Substitutions in a minibinder against a Fournierella response regulator

The target was a response regulator from Fournierella sp.

Target sequence: MRGRSFGKVVLLGGGNTELELLQRAFNGCGRTACTVFHNARAALHYLETVRVDVMVVDCLSIDMEIFNFLEQARKTPGSGACRIVVTGPSGYAENVRLALLSNGADYYMIKPYKANALFVSIESLAPGHRLAWTTPKDAAILHLLRRLGAPEKEAGYWYLASSLQYWLREWAGPPQLKAIYLEVGRYYGISPKGVESGIHRMAQVLAKQTGGARPHSNKTLLTELARDVCLELDQESREDYATNS

Starting binder sequence: GLQEIYERFRNILDNGIPLTEEEFNELVAEFLMKMLAYRKGPRTPEGEEVTRKAQEAFNEIYRKVYEALAQ

Predicted complex (target, then binder):
């Protein structure tokens, strides 16, 4: 059962032949159903009626300003399961990339690119679906992982982030690793062992970045990171109370 | 603001001004940041119109510049 299915892919951009070539490449691999739009409003309407797994938006040729498009797309119910990839020029300032990622995009792909490079980037990001990342707790998780330098391009990054999301939800009792691995695995379409292994790889990466000789166990890592998320949320609450601004 | 960016786009189009890749990329970055700044502030009918006009002009520049470079 090798190979990943992206399910439904939408390409949005101007009416040049590049998108049709990409569409043929996606469809030719037998892994996706790929539809091209040259009109942003049509793509938004399609998103309302069809579950889209990946939307690739060319910010250089879209007929709607990109931040308005992202805002409208993210207002659509179920859009949290859709990966939105914005493609654009290599000469960007980092602040542009961060602005896009902070305003509804999940990834920024530098043009020009070949279909295979796009496939690889989407595959490493996550399989098809991810949890909505809309609450202050969700933001704190992602902010913490960015601050620690966790490599966002590895699948284990998202297994770890999603595991923390589940860890921090209200439970009838203490969080259980097996249950978390099962739920995260179901979400990403992989085995609980695959989730466990991906998180362990993240523990190894983080240990190297801190000069540690030995990585934390997954349990220790999740426990400590969950605590750190809660501490960050408490600091934000105190900042809210420290008003005169 | 966006009006100034739109006028730069019109000048480029009307006068056939060539852009290096670096100049185009800098223009794109400035345009995107000005659009974001607009969306974070008050939204007015005049601002929406300028945004639309600027986006249309930008799309025309992109078609001429990048299609020519792709050939």

All structures and binding effects here were computed, and would need confirming by experiment.

Trial 1 edited the starting binder, the first template, by Arg39Met, and it was predicted to bind less strongly. Arg39, on the binder's second helix, had formed salt bridges with target Glu65 and Glu71 and lain against Phe67 and Asn68. The variant could not be placed reliably on the target. Methionine is long but uncharged, so it probably suited this acidic patch poorly.

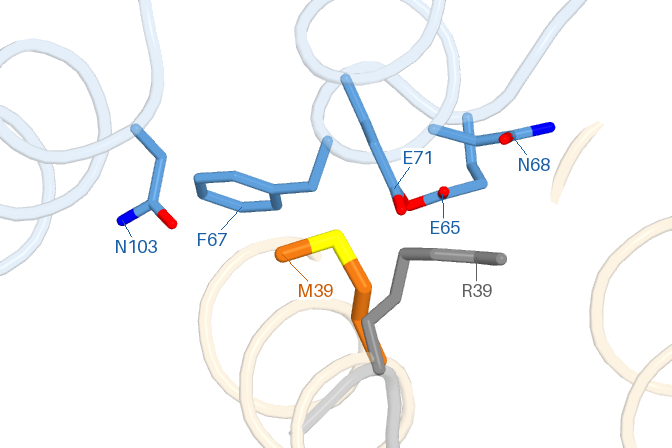
Arg39Met overlaid on the template's pose, with the old side chain gray, the new one orange, and target Glu65, Phe67, Asn68 and Glu71 blue. These views use one predicted model apiece and draw its polar contacts as dashes; the description keeps to bonds found in a majority of the models.

In trial 2, according to the prediction, Glu21Thr+Met33Tyr+Arg39Phe made the binder worse at holding the target. Binder Glu21 had only grazed target Ser90, while binder Met33 had rested on target Asn95, Val96 and Ala99. No dependable binding arrangement emerged. Losing the charge of binder Arg39 may have been enough, but the substitutions could not be judged separately.

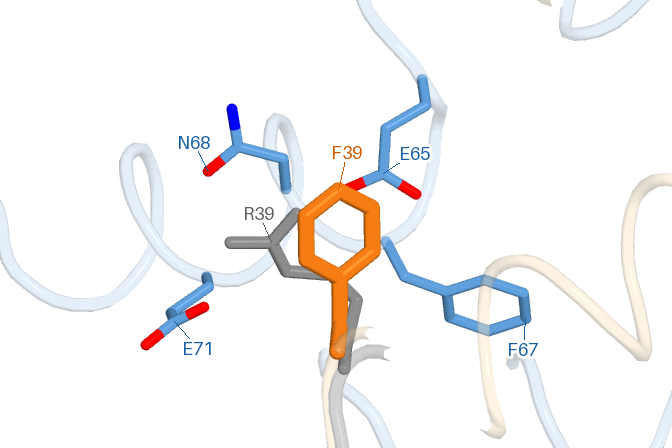
Arg39Phe overlaid on the template's pose, with target Glu65, Phe67, Asn68 and Glu71.

When Gln55Lys was modeled in trial 3, the complex was destabilized. Gln55, on the binder's third helix, had hydrogen-bonded to the backbone of target Ile62 and packed against Met64 and Glu65. With lysine, the binder's placement became uncertain. Despite the acidic residues nearby, the site seemed to prefer a neutral amide to a positive charge.

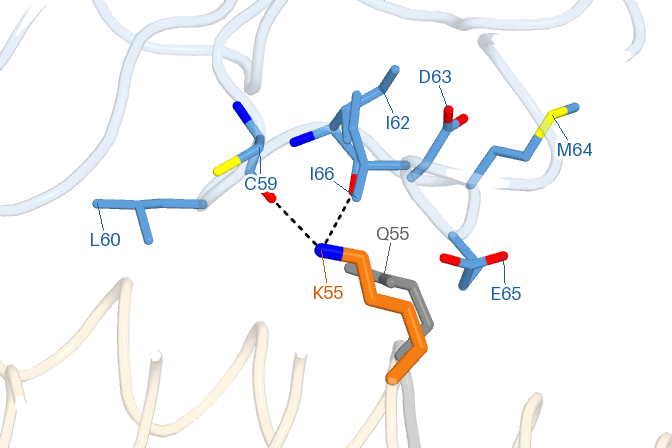
Gln55Lys with target Cys59, Ile62, Asp63, Met64 and Glu65.

The computed verdict on Val28Ala, in trial 4, was greatly improved binding. Val28, on the binder's second helix, had touched target Leu60 and Pro89, and alanine kept only Pro89. Binder Ala29 now reached target Gly91 and Tyr92, and binder Leu32 reached target Cys59, suggesting that the smaller side chain let the helix settle closer. Farther along, binder Arg39 stopped packing against target Glu65 and Asn68, and binder Lys40 lost its hydrogen bond to target Asn103. This variant became the template.

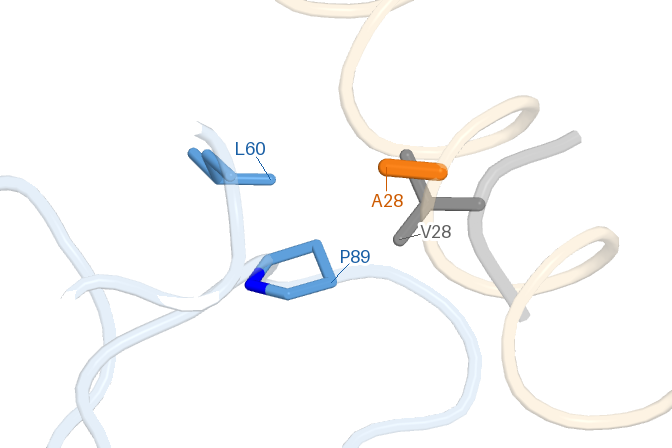
Val28Ala with target Leu60 and Pro89.

Edited by Asn59Arg in trial 5, the binder was expected to bind less strongly. Asn59, on its third helix, had hydrogen-bonded to the backbone of target Ile62. Arginine bonded to the backbone of target Ser61 instead and lay along Ser61, Ile62 and Asp63. These broader contacts did not explain the decline, and the template was kept.

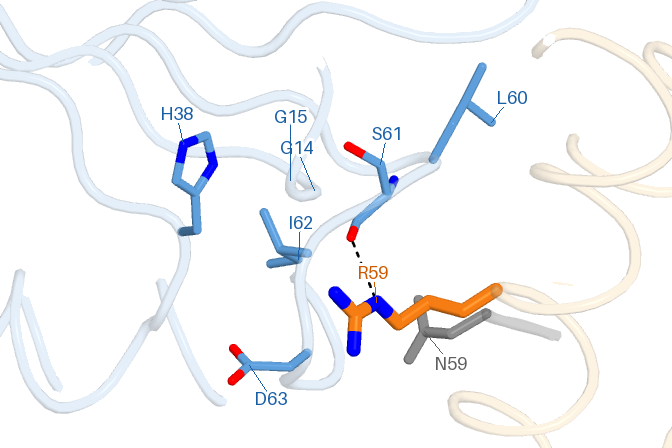
Asn59Arg with target Leu60, Ser61, Ile62 and Asp63.

For trial 6, the prediction was that Glu26Ala+Phe58Met+Asn59Arg made the binder better at holding the target. Binder position 26 had no lasting target contact before or after. Met58 lay on target Leu60 as phenylalanine had, and Arg59 bonded to the backbone of target Ser61. New hydrogen bonds joined binder Arg39, Gln55 and Tyr62 to target Asn68, the Cys59 backbone and Glu18, respectively, while binder Leu32 left target Cys59. Since Asn59Arg alone had been unfavorable, the gain presumably depended on one or both of its companions. All three were carried forward.

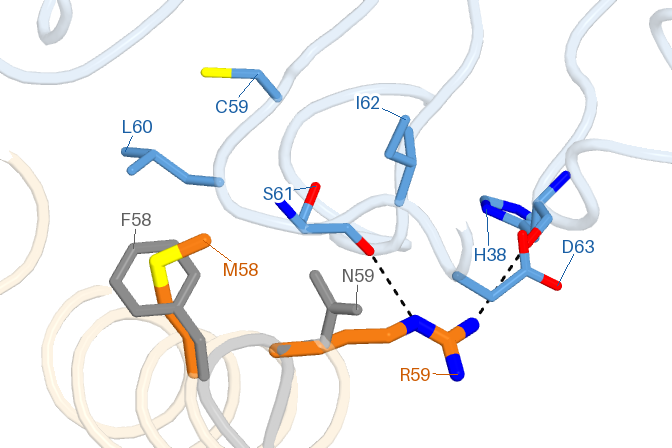
Asn59Arg and Phe58Met, with the old binder overlaid on the new pose, beside target Leu60, Ser61, Ile62 and Asp63.

When trial 7 modeled Glu21Tyr+Ala28Met+Ala29Trp, the complex was strongly destabilized. Binder Tyr21 stayed against target Pro112 and added a hydrogen bond to the Lys111 backbone. Binder Met28 reached target Leu60 as well as Pro89, while Trp29 exchanged target Pro89 and Gly91 for Ala93. Binder Asn25 gained a hydrogen bond to target Ser90, and binder Arg39 lost its bond to target Asn68. Bulk in place of the alanines may have held the helix off the target loop, though no single substitution could be blamed.

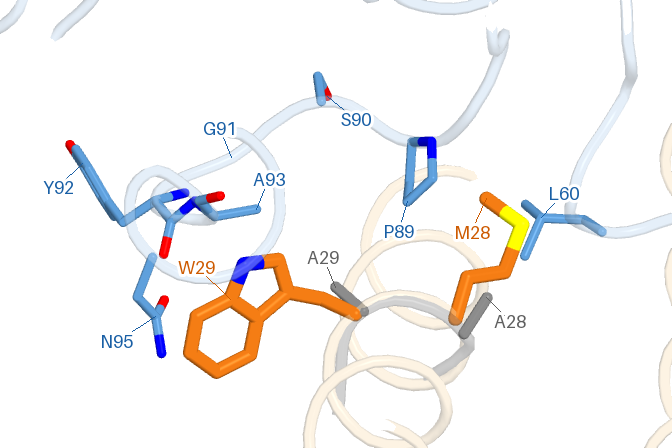
Ala29Trp and Ala28Met with target Leu60, Pro89, Gly91 and Ala93.

In trial 8, the predicted verdict on Gln55Tyr was sharply reduced binding. In the template, binder Gln55 hydrogen-bonded to the target backbone at both Cys59 and Ile62, and tyrosine kept only the Cys59 bond. Binder Arg59 picked up a bond to target Ile62, and binder Arg39 traded its bond to target Asn68 for a salt bridge with Glu65. A rigid ring apparently could not bridge the loop as the amide had.

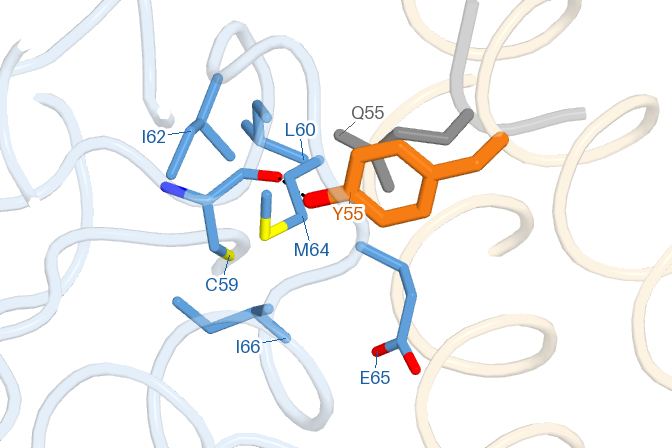
Gln55Tyr with target Cys59, Ile62, Met64 and Glu65.

With Leu32Phe, in trial 9, the binder was predicted to bind much less strongly. Leu32, on its second helix, had sat against target Pro89 and Val96. Phenylalanine kept both and extended to target Cys59 and Ile66, while binder Arg39 gained a salt bridge with target Glu65. The added contacts did not amount to a better fit, perhaps because the ring crowded this hydrophobic site.

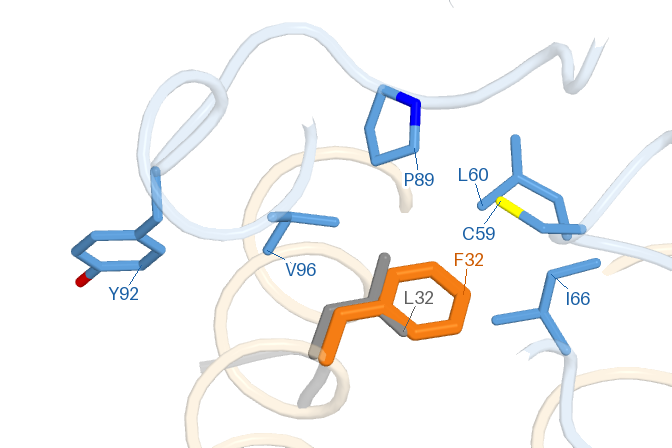
Leu32Phe with target Cys59, Ile66, Pro89 and Val96.

According to the prediction for trial 10, Thr51Tyr made the binder far worse at holding the target. Thr51, on the binder's third helix, had rested against target Glu65. Tyrosine kept that contact and added a hydrogen bond to the same residue. The contacts left the loss unexplained, although the larger side chain may have been hard to accommodate.

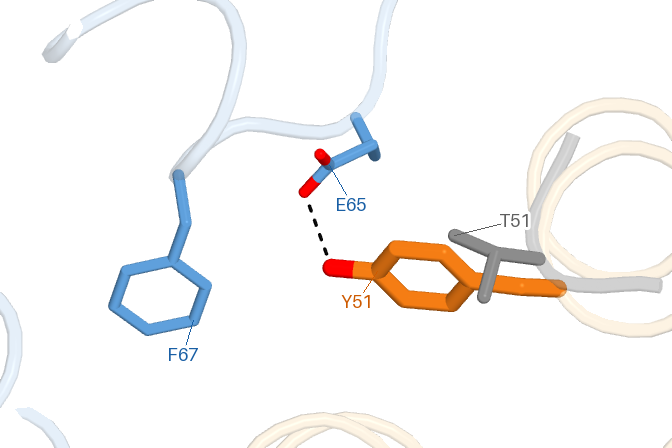
Thr51Tyr with target Glu65 and Phe67.

When Gln55Asn was modeled in trial 11, the stability of the complex was essentially unaffected. The shorter amide kept the hydrogen bond to the target Ile62 backbone and the contact with Glu65, but no longer reached Cys59 or Met64. Binder Arg59 added a backbone bond to target Ile62. Amide chemistry seemed to matter more here than length, and the template kept glutamine.

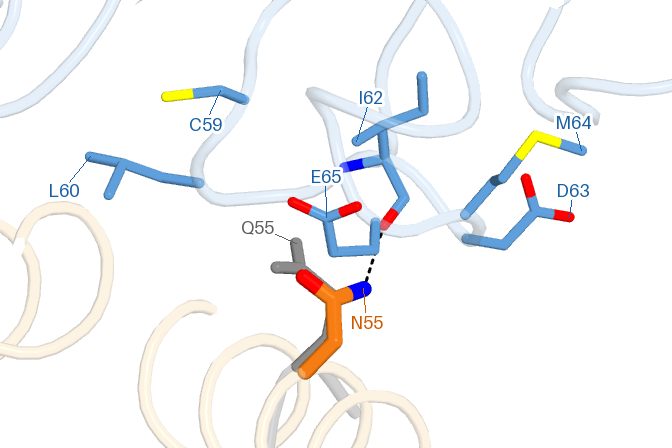
Gln55Asn with target Cys59, Ile62, Met64 and Glu65.

The modeled verdict on Tyr66Gln, in trial 12, was improved binding. Tyr66, late in the binder's third helix, had merely brushed target Lys111, and glutamine made no persistent target contact. Elsewhere, binder Phe31 met target Glu65 and binder Arg59 bonded to the target Ile62 backbone, while binder Leu36 left target Phe67 and binder Tyr62 lost a hydrogen bond to target Asp58. The benefit was probably indirect, perhaps a small adjustment in how the helices sat. This variant became the template.

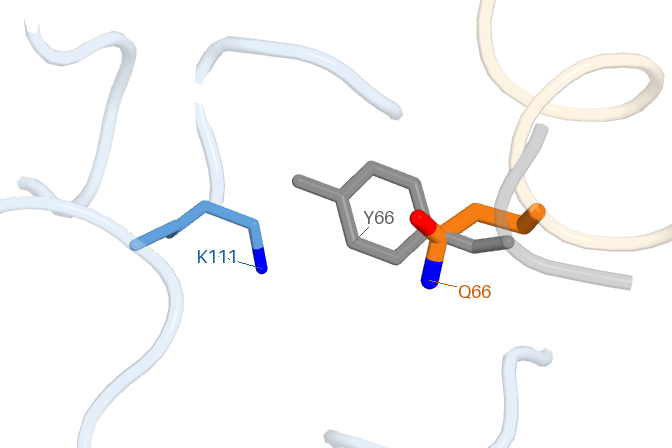
Tyr66Gln with target Lys111.

Once edited by Arg59Gln in trial 13, the binder was expected to bind less strongly. Glutamine reproduced arginine's hydrogen bonds to the backbone of target Ser61 and Ile62 and its packing along Ser61, Ile62 and Asp63, so the contacts offered no explanation. A positive charge near target Asp63 may have helped in this template, although arginine had not helped in the setting of trial 5.

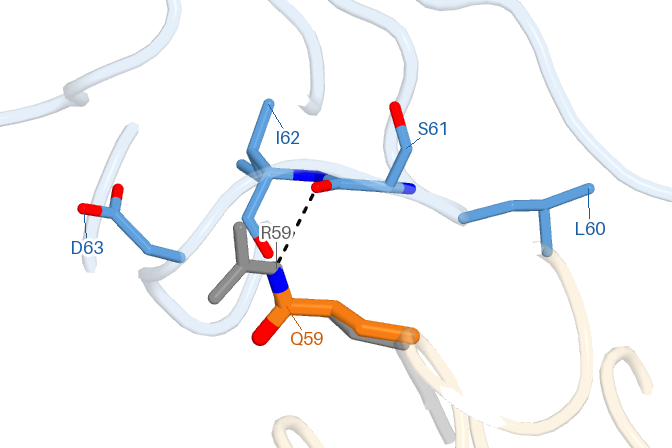
Arg59Gln with target Ser61, Ile62 and Asp63.

In trial 14, Arg59Gly was predicted to make the binder worse at holding the target. Without a side chain, the position lost its hold on target Ser61, Ile62 and Asp63 and only skimmed Leu60. Binder Phe31 also came away from target Glu65. Glycine tends to loosen helices, which may have added to the cost.

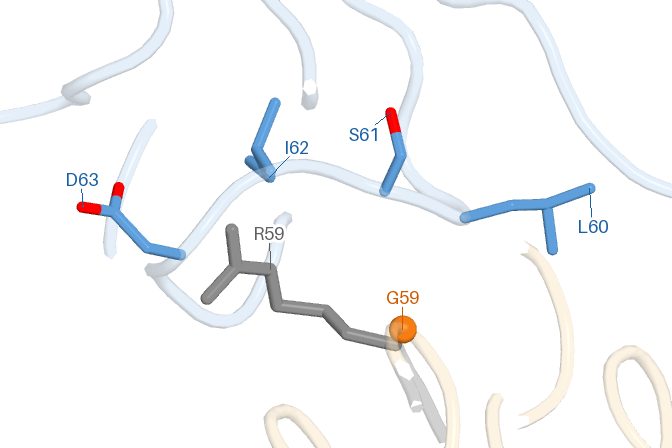
Arg59Gly with target Leu60, Ser61, Ile62 and Asp63.

Modeling Arg43Val in trial 15 destabilized the complex. Arg43, in the loop between the binder's second and third helices, had formed a salt bridge with target Glu71, whereas valine had no regular partner. Binder Arg39 swapped its hydrogen bond to target Asn68 for packing there and a salt bridge with Glu65. Binder Leu36 regained target Phe67, and binder Phe31 left target Glu65. These adjustments apparently did not make up for the missing charge pair.

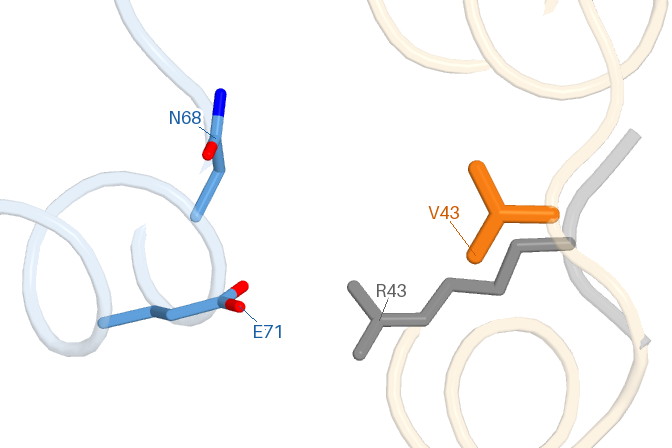
Arg43Val with target Asn68 and Glu71.

For Gln55Phe, in trial 16, the computed verdict was greatly reduced binding. Phenylalanine lay against target Asp63, Met64 and Glu65, but its ring could not form glutamine's hydrogen bonds. The binder shifted: its Phe24, Ala28 and Ala29 left target Leu60, Pro89 and Gly91, respectively, while its Leu32, Met33 and Leu36 met target Tyr92, Ala99 and Phe67. This suggested that the amide helped position the whole binder.

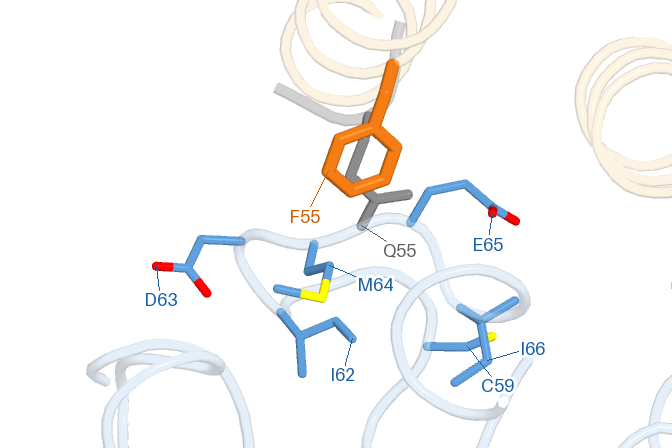
Gln55Phe with target Cys59, Ile62, Asp63, Met64 and Glu65.

Trial 17 edited the binder by Leu32His, and it was predicted to bind far less strongly. Histidine gave up target Pro89 and Val96 for Ile66, Phe67 and Tyr92, hydrogen-bonding to the tyrosine. Binder Ala28, Ala29 and Met35 lost target Pro89, Gly91 and Phe67, respectively, though binder Leu36 gained Phe67. Together with Leu32Phe, this implied that flat rings, polar or not, fitted the site less well than leucine.

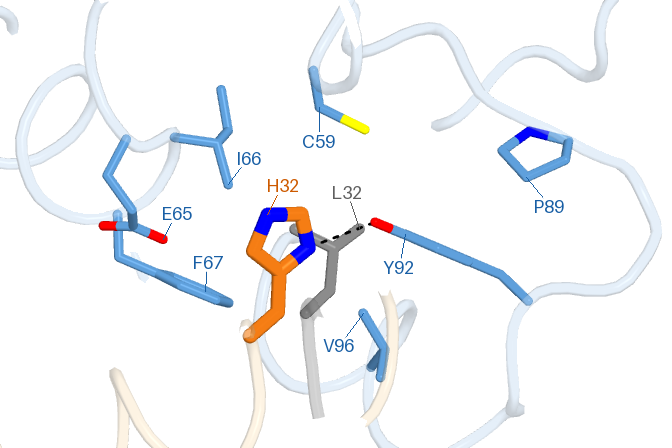
Leu32His with target Ile66, Phe67, Pro89, Tyr92 and Val96.

According to the prediction in trial 18, Phe24Leu made the binder worse at holding the target. Phe24, on the binder's second helix, had leaned on target Leu60, and leucine made no sustained target contact. It was still hydrophobic but probably too short to reach, and the template kept phenylalanine.

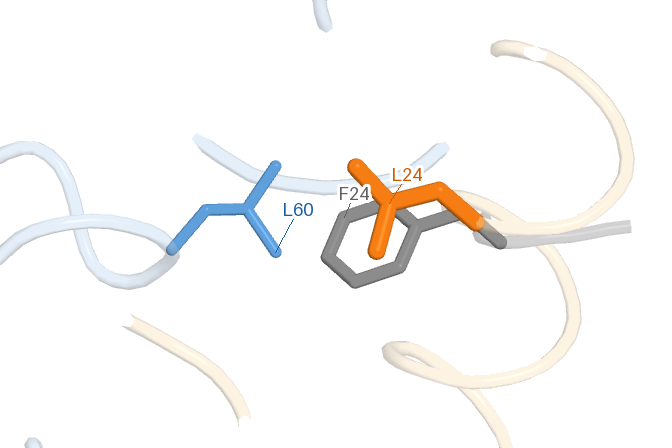
Phe24Leu with target Leu60.

The best design overall was the template from trial 12, carrying Glu26Ala+Val28Ala+Phe58Met+Asn59Arg+Tyr66Gln. Its predicted binding ranked far above that of the starting binder, and its interface was modeled with confidence.

Final binder sequence: GLQEIYERFRNILDNGIPLTEEEFNALAAEFLMKMLAYRKGPRTPEGEEVTRKAQEAMREIYRKVQEALAQ

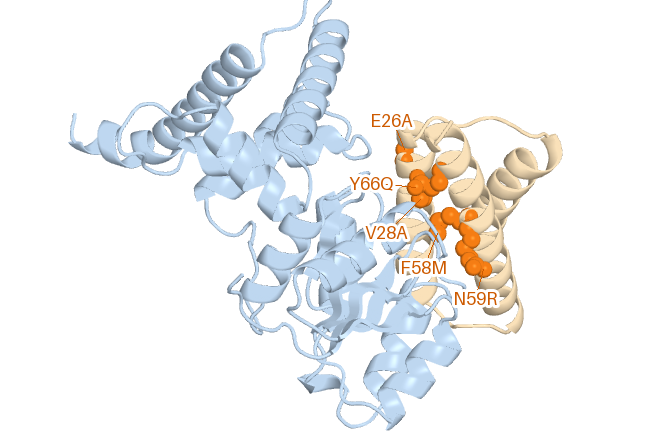
The whole final complex, with the target pale blue, the binder pale orange and the side chains that differ from the start as orange spheres.

Against this target, the predictions favored a close, largely hydrophobic fit along the binder's second helix. That meant alanine at binder position 28, and probably 29, facing the target loop from Pro89 to Tyr92, and leucine at 32 against target Pro89 and Val96. Target Leu60 was covered by binder Phe24, Met58 and Tyr62, with phenylalanine preferred to leucine at 24. The acidic patch around target Glu71 favored arginine at binder positions 39 and 43.

On the binder's third helix, the predictions favored a neutral amide at 55 to hydrogen-bond with the target's loop backbone, and compact threonine at 51 beside target Glu65. Arginine at binder position 59 outranked glutamine and glycine in the final setting, though it was unfavorable when introduced alone, and glutamine was preferred to tyrosine at the peripheral position 66. The predictions argued against rings at binder positions 32, 51 and 55, lysine at 55, added bulk at 28, and removing the charge at 39 or 43, even where a substitution brought extra contacts.